Target, CdiI immunity protein domain-containing protein from Amycolatopsis: MTEFERYLRRAAEYHDDHPDQREGQAAFNQLKRERPDLAAEIRGTDLDPFDDSERLPAFLDHLATRMTRTVHLHPGKATA

Starting binder, a nanobody numbered straight along its chain: QVQLQESGGGLVQPGGSLRLSCAASGRISEPHFNSWFRQAPGKEREFVAVAYSDFGIAFYADSVQGRFTVSRDDAKNTVYLQMNSLKPEDTAVYYCAIPQPQTGSIPPAYWGQGTQVTVSS

Co-folded model of the target and the binder:
């Protein structure tokens, strides 16, 4: 799976754990945990969904272009 | 050129189910993202779901998690929102949307016209 696919799954789990956060806030906070470099680039720009969840589709589209590396779900299931 | 058409809305009792459809005409770029928003009277439009089309990986609003599911029929170029255990607070106009390729548009560049869902006794 790609880094983005793993991020998207984890963002959903993060939001389940933080139900008081808006969806854009949770997605941004999960990005900050996984890729603080990308979070710093996006913060305060028109892609920043933190205060506006309508930005989520554009934000996620952008991340899909940046988080393209192959990753795995578990250490015990080796992938490339 | 992508055009989106929602259908499948209607009146349903609390606890009922509906399946909304979003038919796309034209080419959808990679990666394939399909999103749903809704707007209740007097409220701001809110995020419902976004899916990464071919894998069933999706991000849902907390208010719908576990009740709504996004799916896709690749042969028909159509995305579905399955809505189960519907509540009166789900009453809204539902929109499907996809981002414009390579622009990261805000809001998403392609929107449907919306379909009304009403949950009432």
């Amino acid at each position: 799976m790609t880094e983005f696919e793993r991020y998207l799954r984890r963002a959903a789990e993060y939001h389940d754990d933080h139900p008081d956060q808006r969806e854009g806030q949770a997605a941004f906070n999960q990005l900050k945990r996984e890729r603080p470099d990308l979070a710093a680039e996006i913060r305060g720009t028109d892609l920043d969904p933190f205060d506006d969840s309508e930005r989520l589709p554009a934000f996620l589209d952008h991340l899909a272009t940046r988080m393209t590396r192959t990753v795995h779900l578990h250490p015990g299931k080796a992938t490339a | 050129q992508v055009q989106l058409q929602e259908s499948g809305g209607g009146l349903v009792q609390p606890g009922g189910s509906l399946r909304l459809s979003c038919a796309a005409s034209g080419r959808i770029s990679e990666p394939h993202f399909n999103s749903w928003f809704r707007q209740a009277p007097g409220k701001e439009r809110e995020f419902v779901a976004v899916a990464y089309s071919d894998f069933g990986i999706a991000f849902y609003a907390d208010s719908v998690q576990g009740r709504f599911t996004v799916s896709r029929d690749d042969a028909k170029n159509t995305v579905y929102l399955q809505m189960n255990s519907l509540k009166p607070e789900d009453t809204a106009v539902y929109y499907c949307a996809i981002p414009q390729p390579q622009t990261g548009s805000i809001p998403p560049a392609y929107w449907g016209q919306g379909t009304q869902v009403t949950v009432s006794s």

All structures and binding outcomes described here are computed predictions, not laboratory measurements.

## Mutant 1: Y52E

What happens when Y52, in the binder's CDR2, becomes a glutamate? The edit trades a neutral aromatic side chain for a smaller, negatively charged one.

Prediction: the mutant binds worse than the parent sequence, which stays unchanged. Neither version settles into a trustworthy modelled pose, so there are no contacts at position 52 to compare. Losing the ring or adding a negative charge may be the cost, but the structures cannot say which.

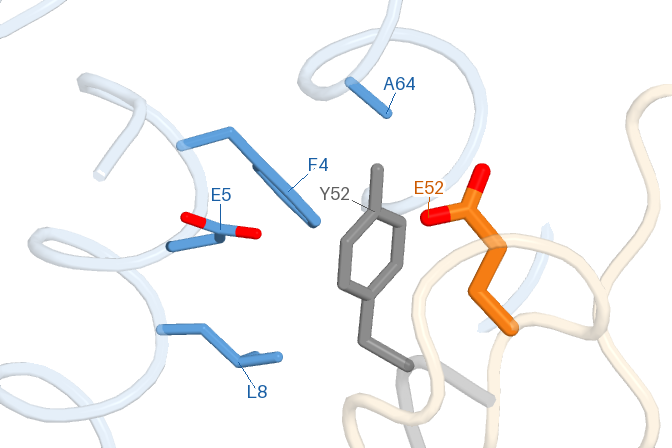
Close-up of Y52E, with the old side chain in gray, the new one in orange and target residues F4, E5, L8 and A64 in blue. These views use one predicted model apiece and draw its polar contacts as dashes; some don't hold up in repeat predictions, and the text doesn't count them.

## Mutant 2: F55V

Does a smaller side chain serve better at position 55? This edit, also in CDR2, swaps phenylalanine for valine, which is still greasy but has no ring.

Prediction: essentially no change in binding, and the parent sequence is kept. The docking remains uncertain before and after, so no contact can be assigned to either side chain. One plausible reading is that valine keeps enough hydrophobic character to stand in for phenylalanine.

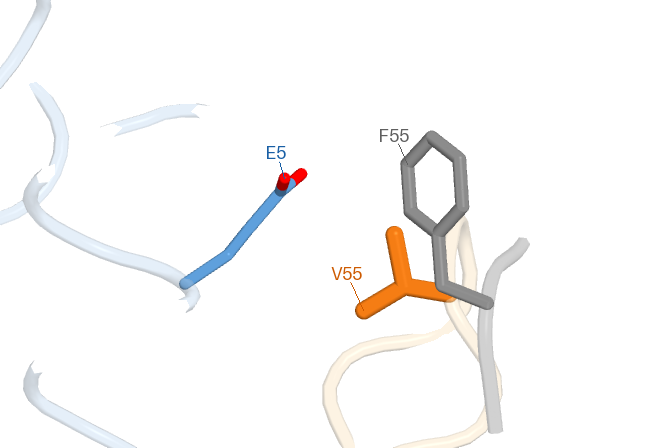
Close-up of F55V, with target residue E5.

## Mutant 3: F59Y and G104Y

Can two added tyrosines help? F59, toward the end of CDR2, gains a hydroxyl group, while G104, in CDR3, goes from having no side chain to carrying a large aromatic one.

Prediction: the pair is disfavored by the calculation, and the parent sequence carries on without it. No reliable pose exists for either version, so the contacts offer no explanation. Bulk at 104 or the extra polarity at 59 could be responsible, but the edits arrive together and the blame cannot be divided.

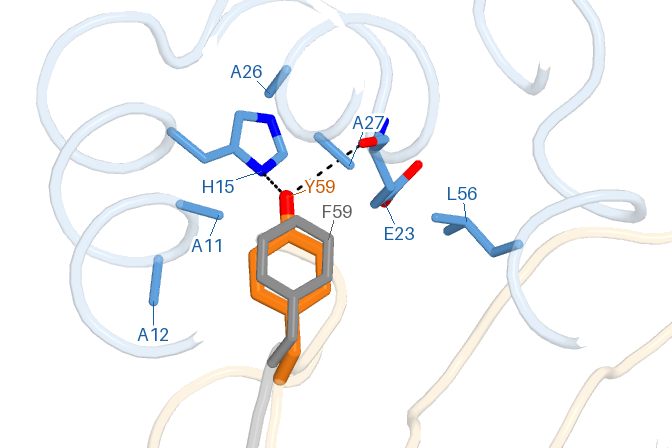
Close-up of F59Y, with target residues A11, A12, H15, E23, A26, A27 and L56.

## Mutant 4: F55A and P108S

How much side chain does position 55 need? Here F55 shrinks to alanine in CDR2, and P108 in CDR3 becomes serine, a small polar residue.

Prediction: the mutant scores level with the parent sequence, which is retained. Again, neither model places the binder with confidence. The simplest inference is that F55 contributes little in this starting background, though the accompanying P108S edit could be masking an effect.

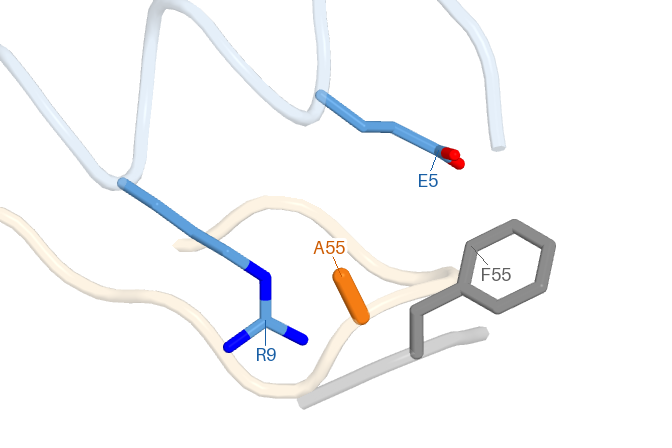
Close-up of F55A, with target residues E5 and R9.

## Mutant 5: F59W and G104R

What if position 59 receives the largest aromatic side chain instead? F59W enlarges the ring system in CDR2, while G104R puts a long, positively charged side chain into CDR3.

Prediction: binding is stronger, and both edits are carried forward. A pose now emerges in which W59 lies against the target's A11, A12, H15, E23 and A27. R104 finds no lasting partner on the target. Tryptophan's broad, greasy surface probably suits this alanine-lined patch, but the two edits have not been separated, so the gain belongs to the pair for now.

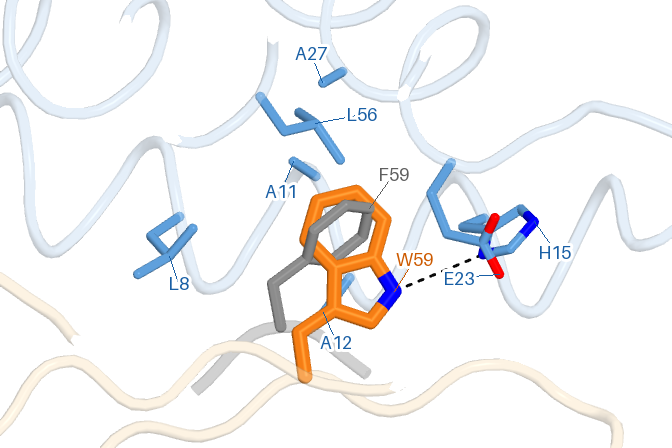
Close-up of F59W, with target residues L8, A11, A12, H15, E23, A27 and L56.

## Mutant 6: P99R

Would a positive charge be useful at position 99? This single CDR3 edit replaces a compact, neutral proline with arginine.

Prediction: a gain over the parent sequence, so P99R joins the design. Before the edit, P99 rests against the target's D61; afterward, R99 forms a salt bridge with that same aspartate. Opposite charges offer a natural explanation.

The whole pose also shifts, so other changes may contribute. Binder residue F47 now packs against the target's E54 and bonds to it through its backbone. In exchange, F37 loses its contacts with S53 and E54, R45 gives up a salt bridge with E54, and the binder's E46 ends up near E54, an unfavorable pairing of like charges.

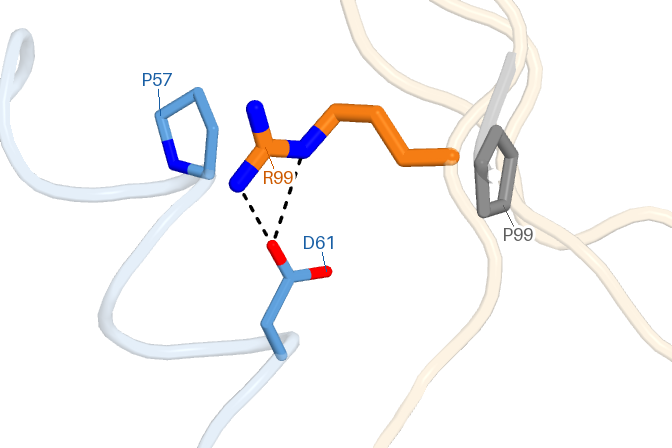
Close-up of P99R, with the old binder laid onto the new pose and target residues P57 and D61.

## Mutant 7: Y52F and F55L

Can two conservative CDR2 edits be tolerated together? Y52F removes only a hydroxyl group, and F55L exchanges an aromatic side chain for a branched, greasy one.

Prediction: binding is far weaker, and neither edit is kept. In the parent sequence, Y52 packs against the target's F4, E5 and L8, while F55 covers E5 and L8. With both edits in place, the confident pose disappears. Losing the tyrosine's polar group may matter, but this mutant alone cannot show which edit does the damage.

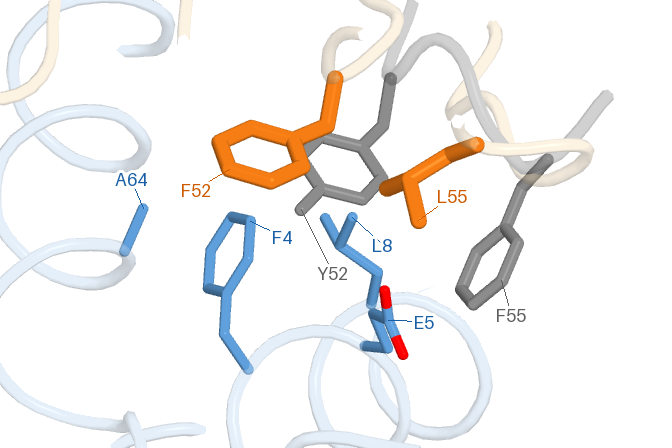
Close-up of Y52F and F55L, with target residues F4, E5, L8 and A64.

## Mutant 8: W59R and P101Q

Could arginine do tryptophan's job at position 59? W59R exchanges a large aromatic for a long, charged side chain in CDR2, and P101Q turns a CDR3 proline into a polar glutamine.

Prediction: the mutant scores far below the parent sequence, which is left as it was. W59 had been packed against the target's A11, E23, A27 and L60, and P101 against A64; neither replacement keeps a dependable position. Although E23 could in principle attract a positive charge, the mostly greasy surroundings probably favor tryptophan. The share owed to P101Q stays unknown.

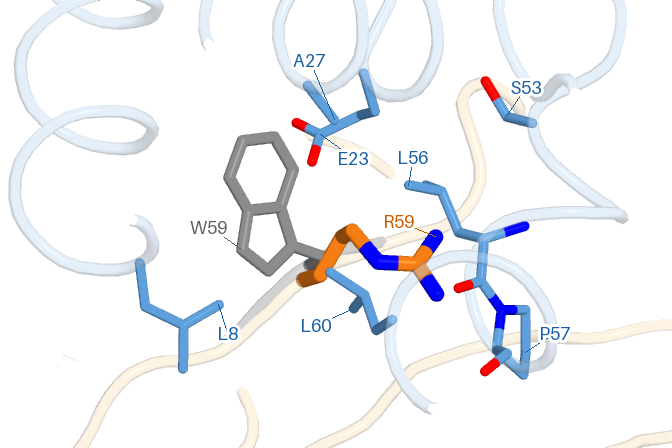
Close-up of W59R, with the variant laid onto the earlier design's pose and target residues L8, E23, A27, S53, L56, P57 and L60.

## Mutant 9: Y52F

Is the hydroxyl group of Y52 important by itself? This mutant makes the Y52F edit alone, leaving F55 in place.

Prediction: a large loss, so Y52 remains in the parent sequence. The tyrosine's packing against the target's F4, E5 and L8 gives way to a model with no settled pose. Since phenylalanine keeps the ring, the result suggests that tyrosine's polar hydroxyl matters here. The contacts show only packing, however, so they do not reveal how it helps.

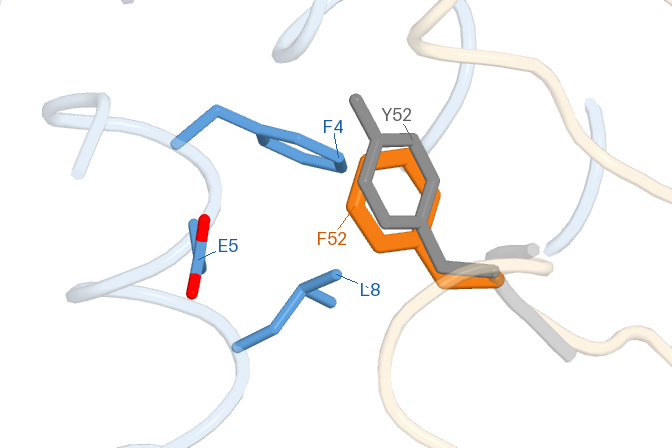
Close-up of Y52F, with target residues F4, E5 and L8.

## Mutant 10: W59K

Does a positive charge at position 59 fare differently when it arrives alone? W59K puts a flexible lysine where the tryptophan sits.

Prediction: this edit is strongly disfavored by the calculation and goes no further. W59's contacts with A11, E23, A27 and L60 on the target are replaced by an unresolved pose. Lysine might pair with E23, but it cannot offer the same wide aromatic surface to the alanines and leucine, which is the likelier reason for the loss.

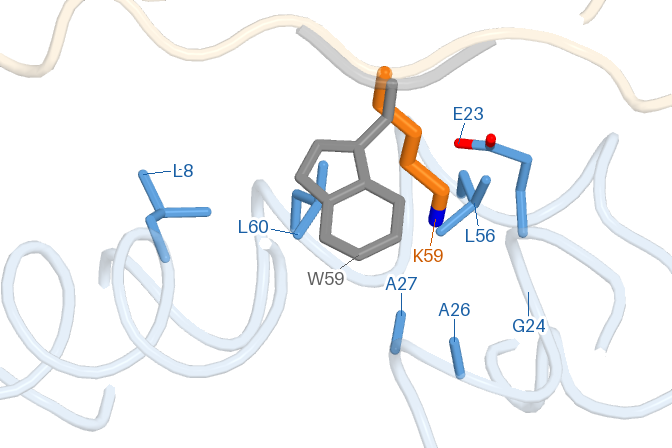
Close-up of W59K, with the variant laid onto the earlier design's pose and target residues L8, E23, G24, A26, A27, L56 and L60.

## Mutant 11: F33S and D54S

What do two serines do at the binder's edge with the target's first helix? F33S removes a greasy ring from CDR1, and D54S removes a negative charge from CDR2.

Prediction: the mutant binds much worse, leaving the parent sequence in place. F33 had packed against the target's F4, L60, D61 and A64, whereas D54 sat near E5, where like charges repel. The model loses its firm pose once both change. Giving up F33's hydrophobic surface could outweigh any relief at 54, but the pair does not prove it.

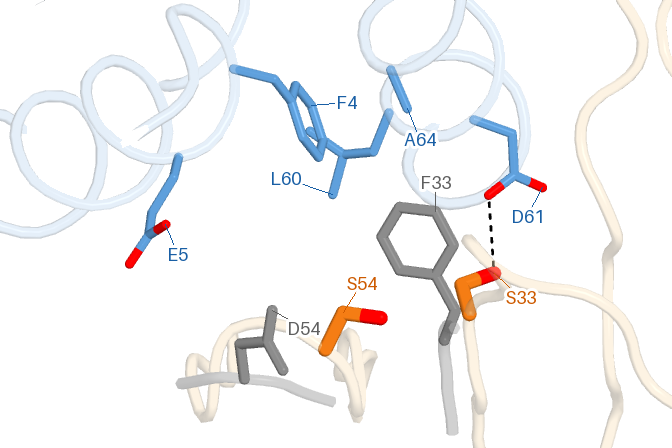
Close-up of F33S and D54S, with target residues F4, E5, L60, D61 and A64.

## Mutant 12: W59F

Is any large aromatic good enough at position 59? This edit returns the residue to phenylalanine while keeping R99 and R104.

Prediction: binding is far weaker, so W59 stays. The tryptophan's contacts with A11, E23, A27 and L60 vanish along with the confident pose. Phenylalanine is greasy and aromatic too, so the extra size of tryptophan appears to count. This mutant also isolates the position: in this background, tryptophan itself is favored over phenylalanine.

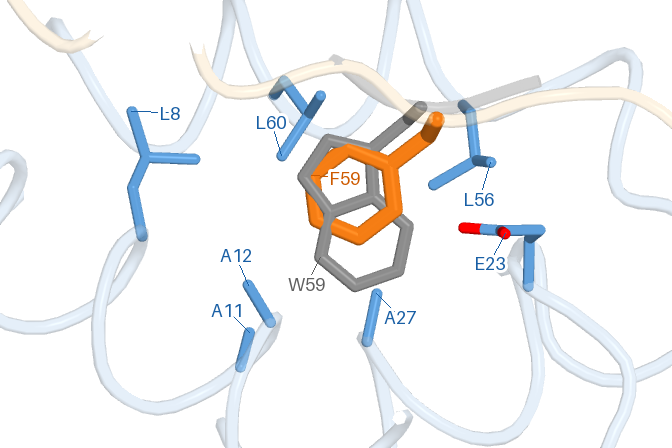
Close-up of W59F, with target residues L8, A11, A12, E23, A27, L56 and L60.

## Mutant 13: T103K

What does a longer, charged side chain do at position 103? T103K changes one small, polar residue in CDR3 to lysine.

Prediction: a severe loss compared with the parent sequence, and the edit is dropped. That is striking, because T103 makes only slight contact with the target's T65. The pose becomes unreliable with lysine in place. Its added size or charge may be poorly accommodated, but the recorded contacts do not explain so large an effect.

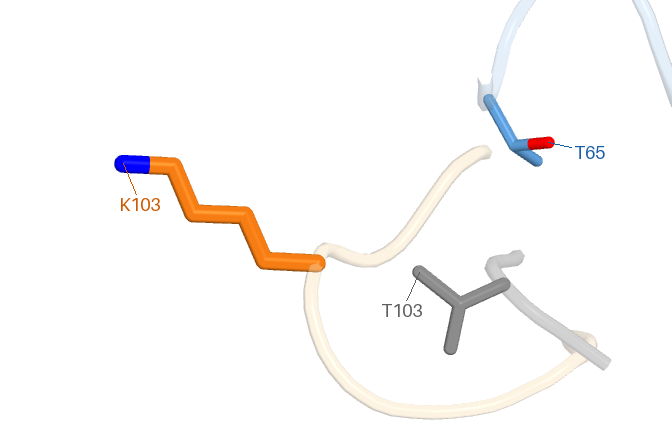
Close-up of T103K, with the variant laid onto the earlier design's pose and target residue T65.

## Mutant 14: F33Y and T103R

Can F33 accept a hydroxyl group while T103 becomes arginine? The first edit is a subtle one in CDR1; the second adds length and positive charge in CDR3.

Prediction: the pair scores far below the parent sequence, and neither edit is adopted. F33's packing on the target's F4, L60, D61 and A64 is lost with the pose, as is T103's faint touch on T65. Because lysine at 103 also fails, the bulky charge there is a reasonable suspect. Whether F33Y would be acceptable alone remains open.

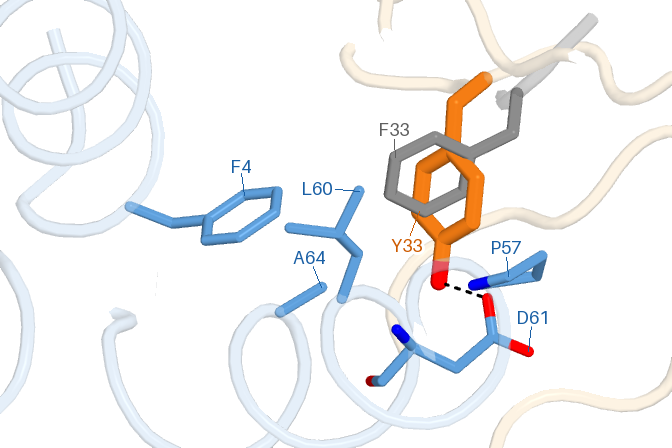
Close-up of F33Y, with target residues F4, P57, L60, D61 and A64.

## Mutant 15: Y52V

Can a compact greasy residue replace Y52? Valine removes both the aromatic ring and the hydroxyl group.

Prediction: much weaker binding, with Y52 kept once more. The parent sequence's contacts with F4, E5 and L8 on the target disappear, and no confident arrangement takes their place. Valine is hydrophobic but much smaller than tyrosine, so it probably cannot cover the same surface. Together with Y52F, this suggests that greasiness alone does not satisfy the position.

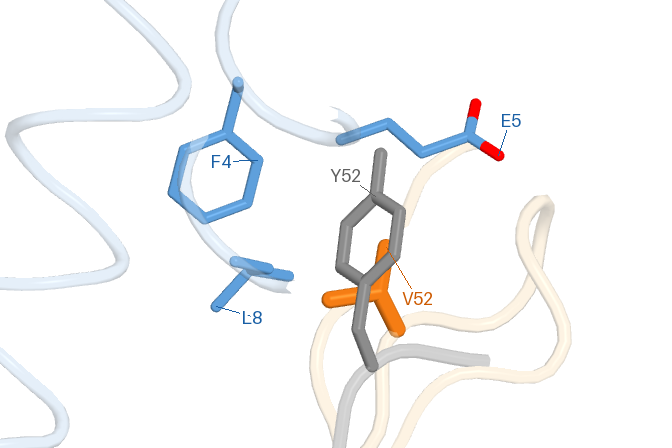
Close-up of Y52V, with target residues F4, E5 and L8.

## Mutant 16: D54N and F55V

What if the charge at 54 is neutralized while 55 becomes smaller? D54N keeps a similar size and polarity without the negative charge, and F55V brings valine to the neighboring CDR2 position.

Prediction: binding is far stronger, and both edits enter the parent sequence. D54 had faced the target's E5 with a charge of the same sign; N54 instead packs against E5 and hydrogen-bonds to it. V55 preserves the contacts with E5 and L8 that F55 made. Removing the repulsion is a sensible explanation, but the two edits come together, so their shares remain unsettled.

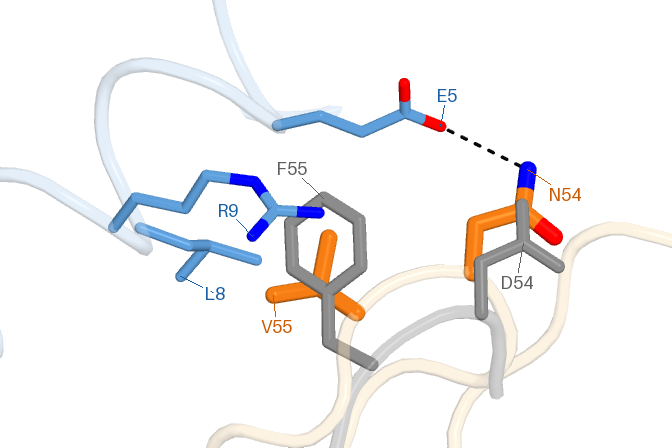
Close-up of F55V and D54N, with target residues E5, L8 and R9.

## Mutant 17: Y52V and N54A

Does the improved CDR2 tolerate trimming at two positions? Y52V again substitutes valine for tyrosine, and N54A removes asparagine's polar group.

Prediction: the mutant binds far worse, and the parent sequence stands. Y52's packing on F4, E5 and L8 is lost, as are N54's packing and hydrogen bond to E5, and the pose is no longer dependable. Y52V was already harmful alone in the earlier background, so it may account for much of the loss; the cost of N54A cannot be isolated.

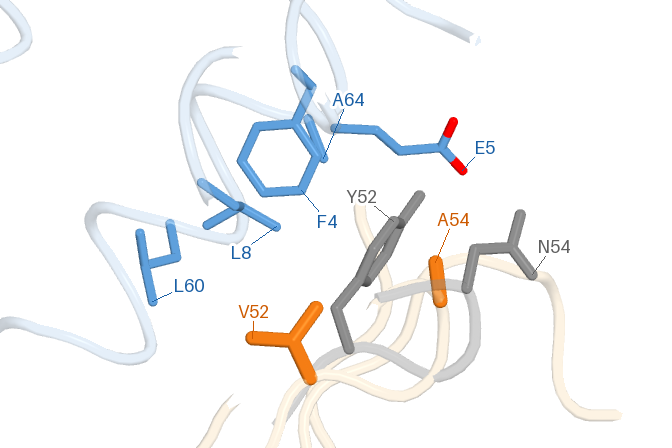
Close-up of Y52V and N54A, with target residues F4, E5, L8, L60 and A64.

## The best design

The best predicted binder is the parent sequence after mutant 16. It carries D54N, F55V, F59W, P99R and G104R, and is predicted to bind far better than the starting nanobody, with a confident modelled interface.

Best design: QVQLQESGGGLVQPGGSLRLSCAASGRISEPHFNSWFRQAPGKEREFVAVAYSNVGIAWYADSVQGRFTVSRDDAKNTVYLQMNSLKPEDTAVYYCAIRQPQTRSIPPAYWGQGTQVTVSS

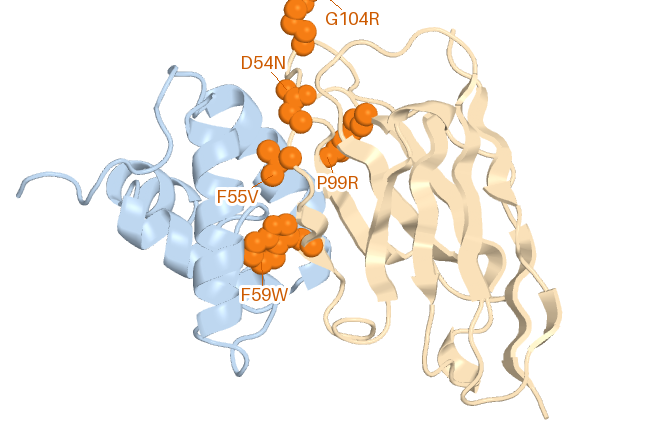
The whole final complex, with the target in pale blue, the binder in pale orange and the side chains that differ from the start as orange spheres.

## What this target wants from a binder

The predictions favor a large aromatic anchor at position 59. Tryptophan packs against the target's A11, E23, A27 and L60, and phenylalanine, lysine and the arginine-containing pair all fare far worse.

Position 52 calls for tyrosine, beside F4, E5 and L8. Phenylalanine and valine each fail alone, so both the hydroxyl group and the ring's size seem to matter. Glutamate also does worse in the starting background.

Next to the target's E5, a neutral polar residue at 54 looks better than an acid, and a modest greasy residue at 55 is enough. That lesson rests on a paired edit: F55V alone changes nothing in the starting background, which hints at D54N without proving its role.

At position 99, arginine is favored near the acidic D61. In the final model it packs against D61, and its side chain hydrogen-bonds to the backbone of P57. F33 supplies greasy contact with F4, L60, D61 and A64, though its replacements were tried only alongside other edits. The framework helps too, with F47 covering S53, E54, L56 and P57.

The predictions advise against lysine at 103, despite the small contact there, and against charged residues at 59. G104R has no demonstrated benefit of its own. The binder's E46 still sits near the target's E54, a like-charge pairing that no mutant here tests.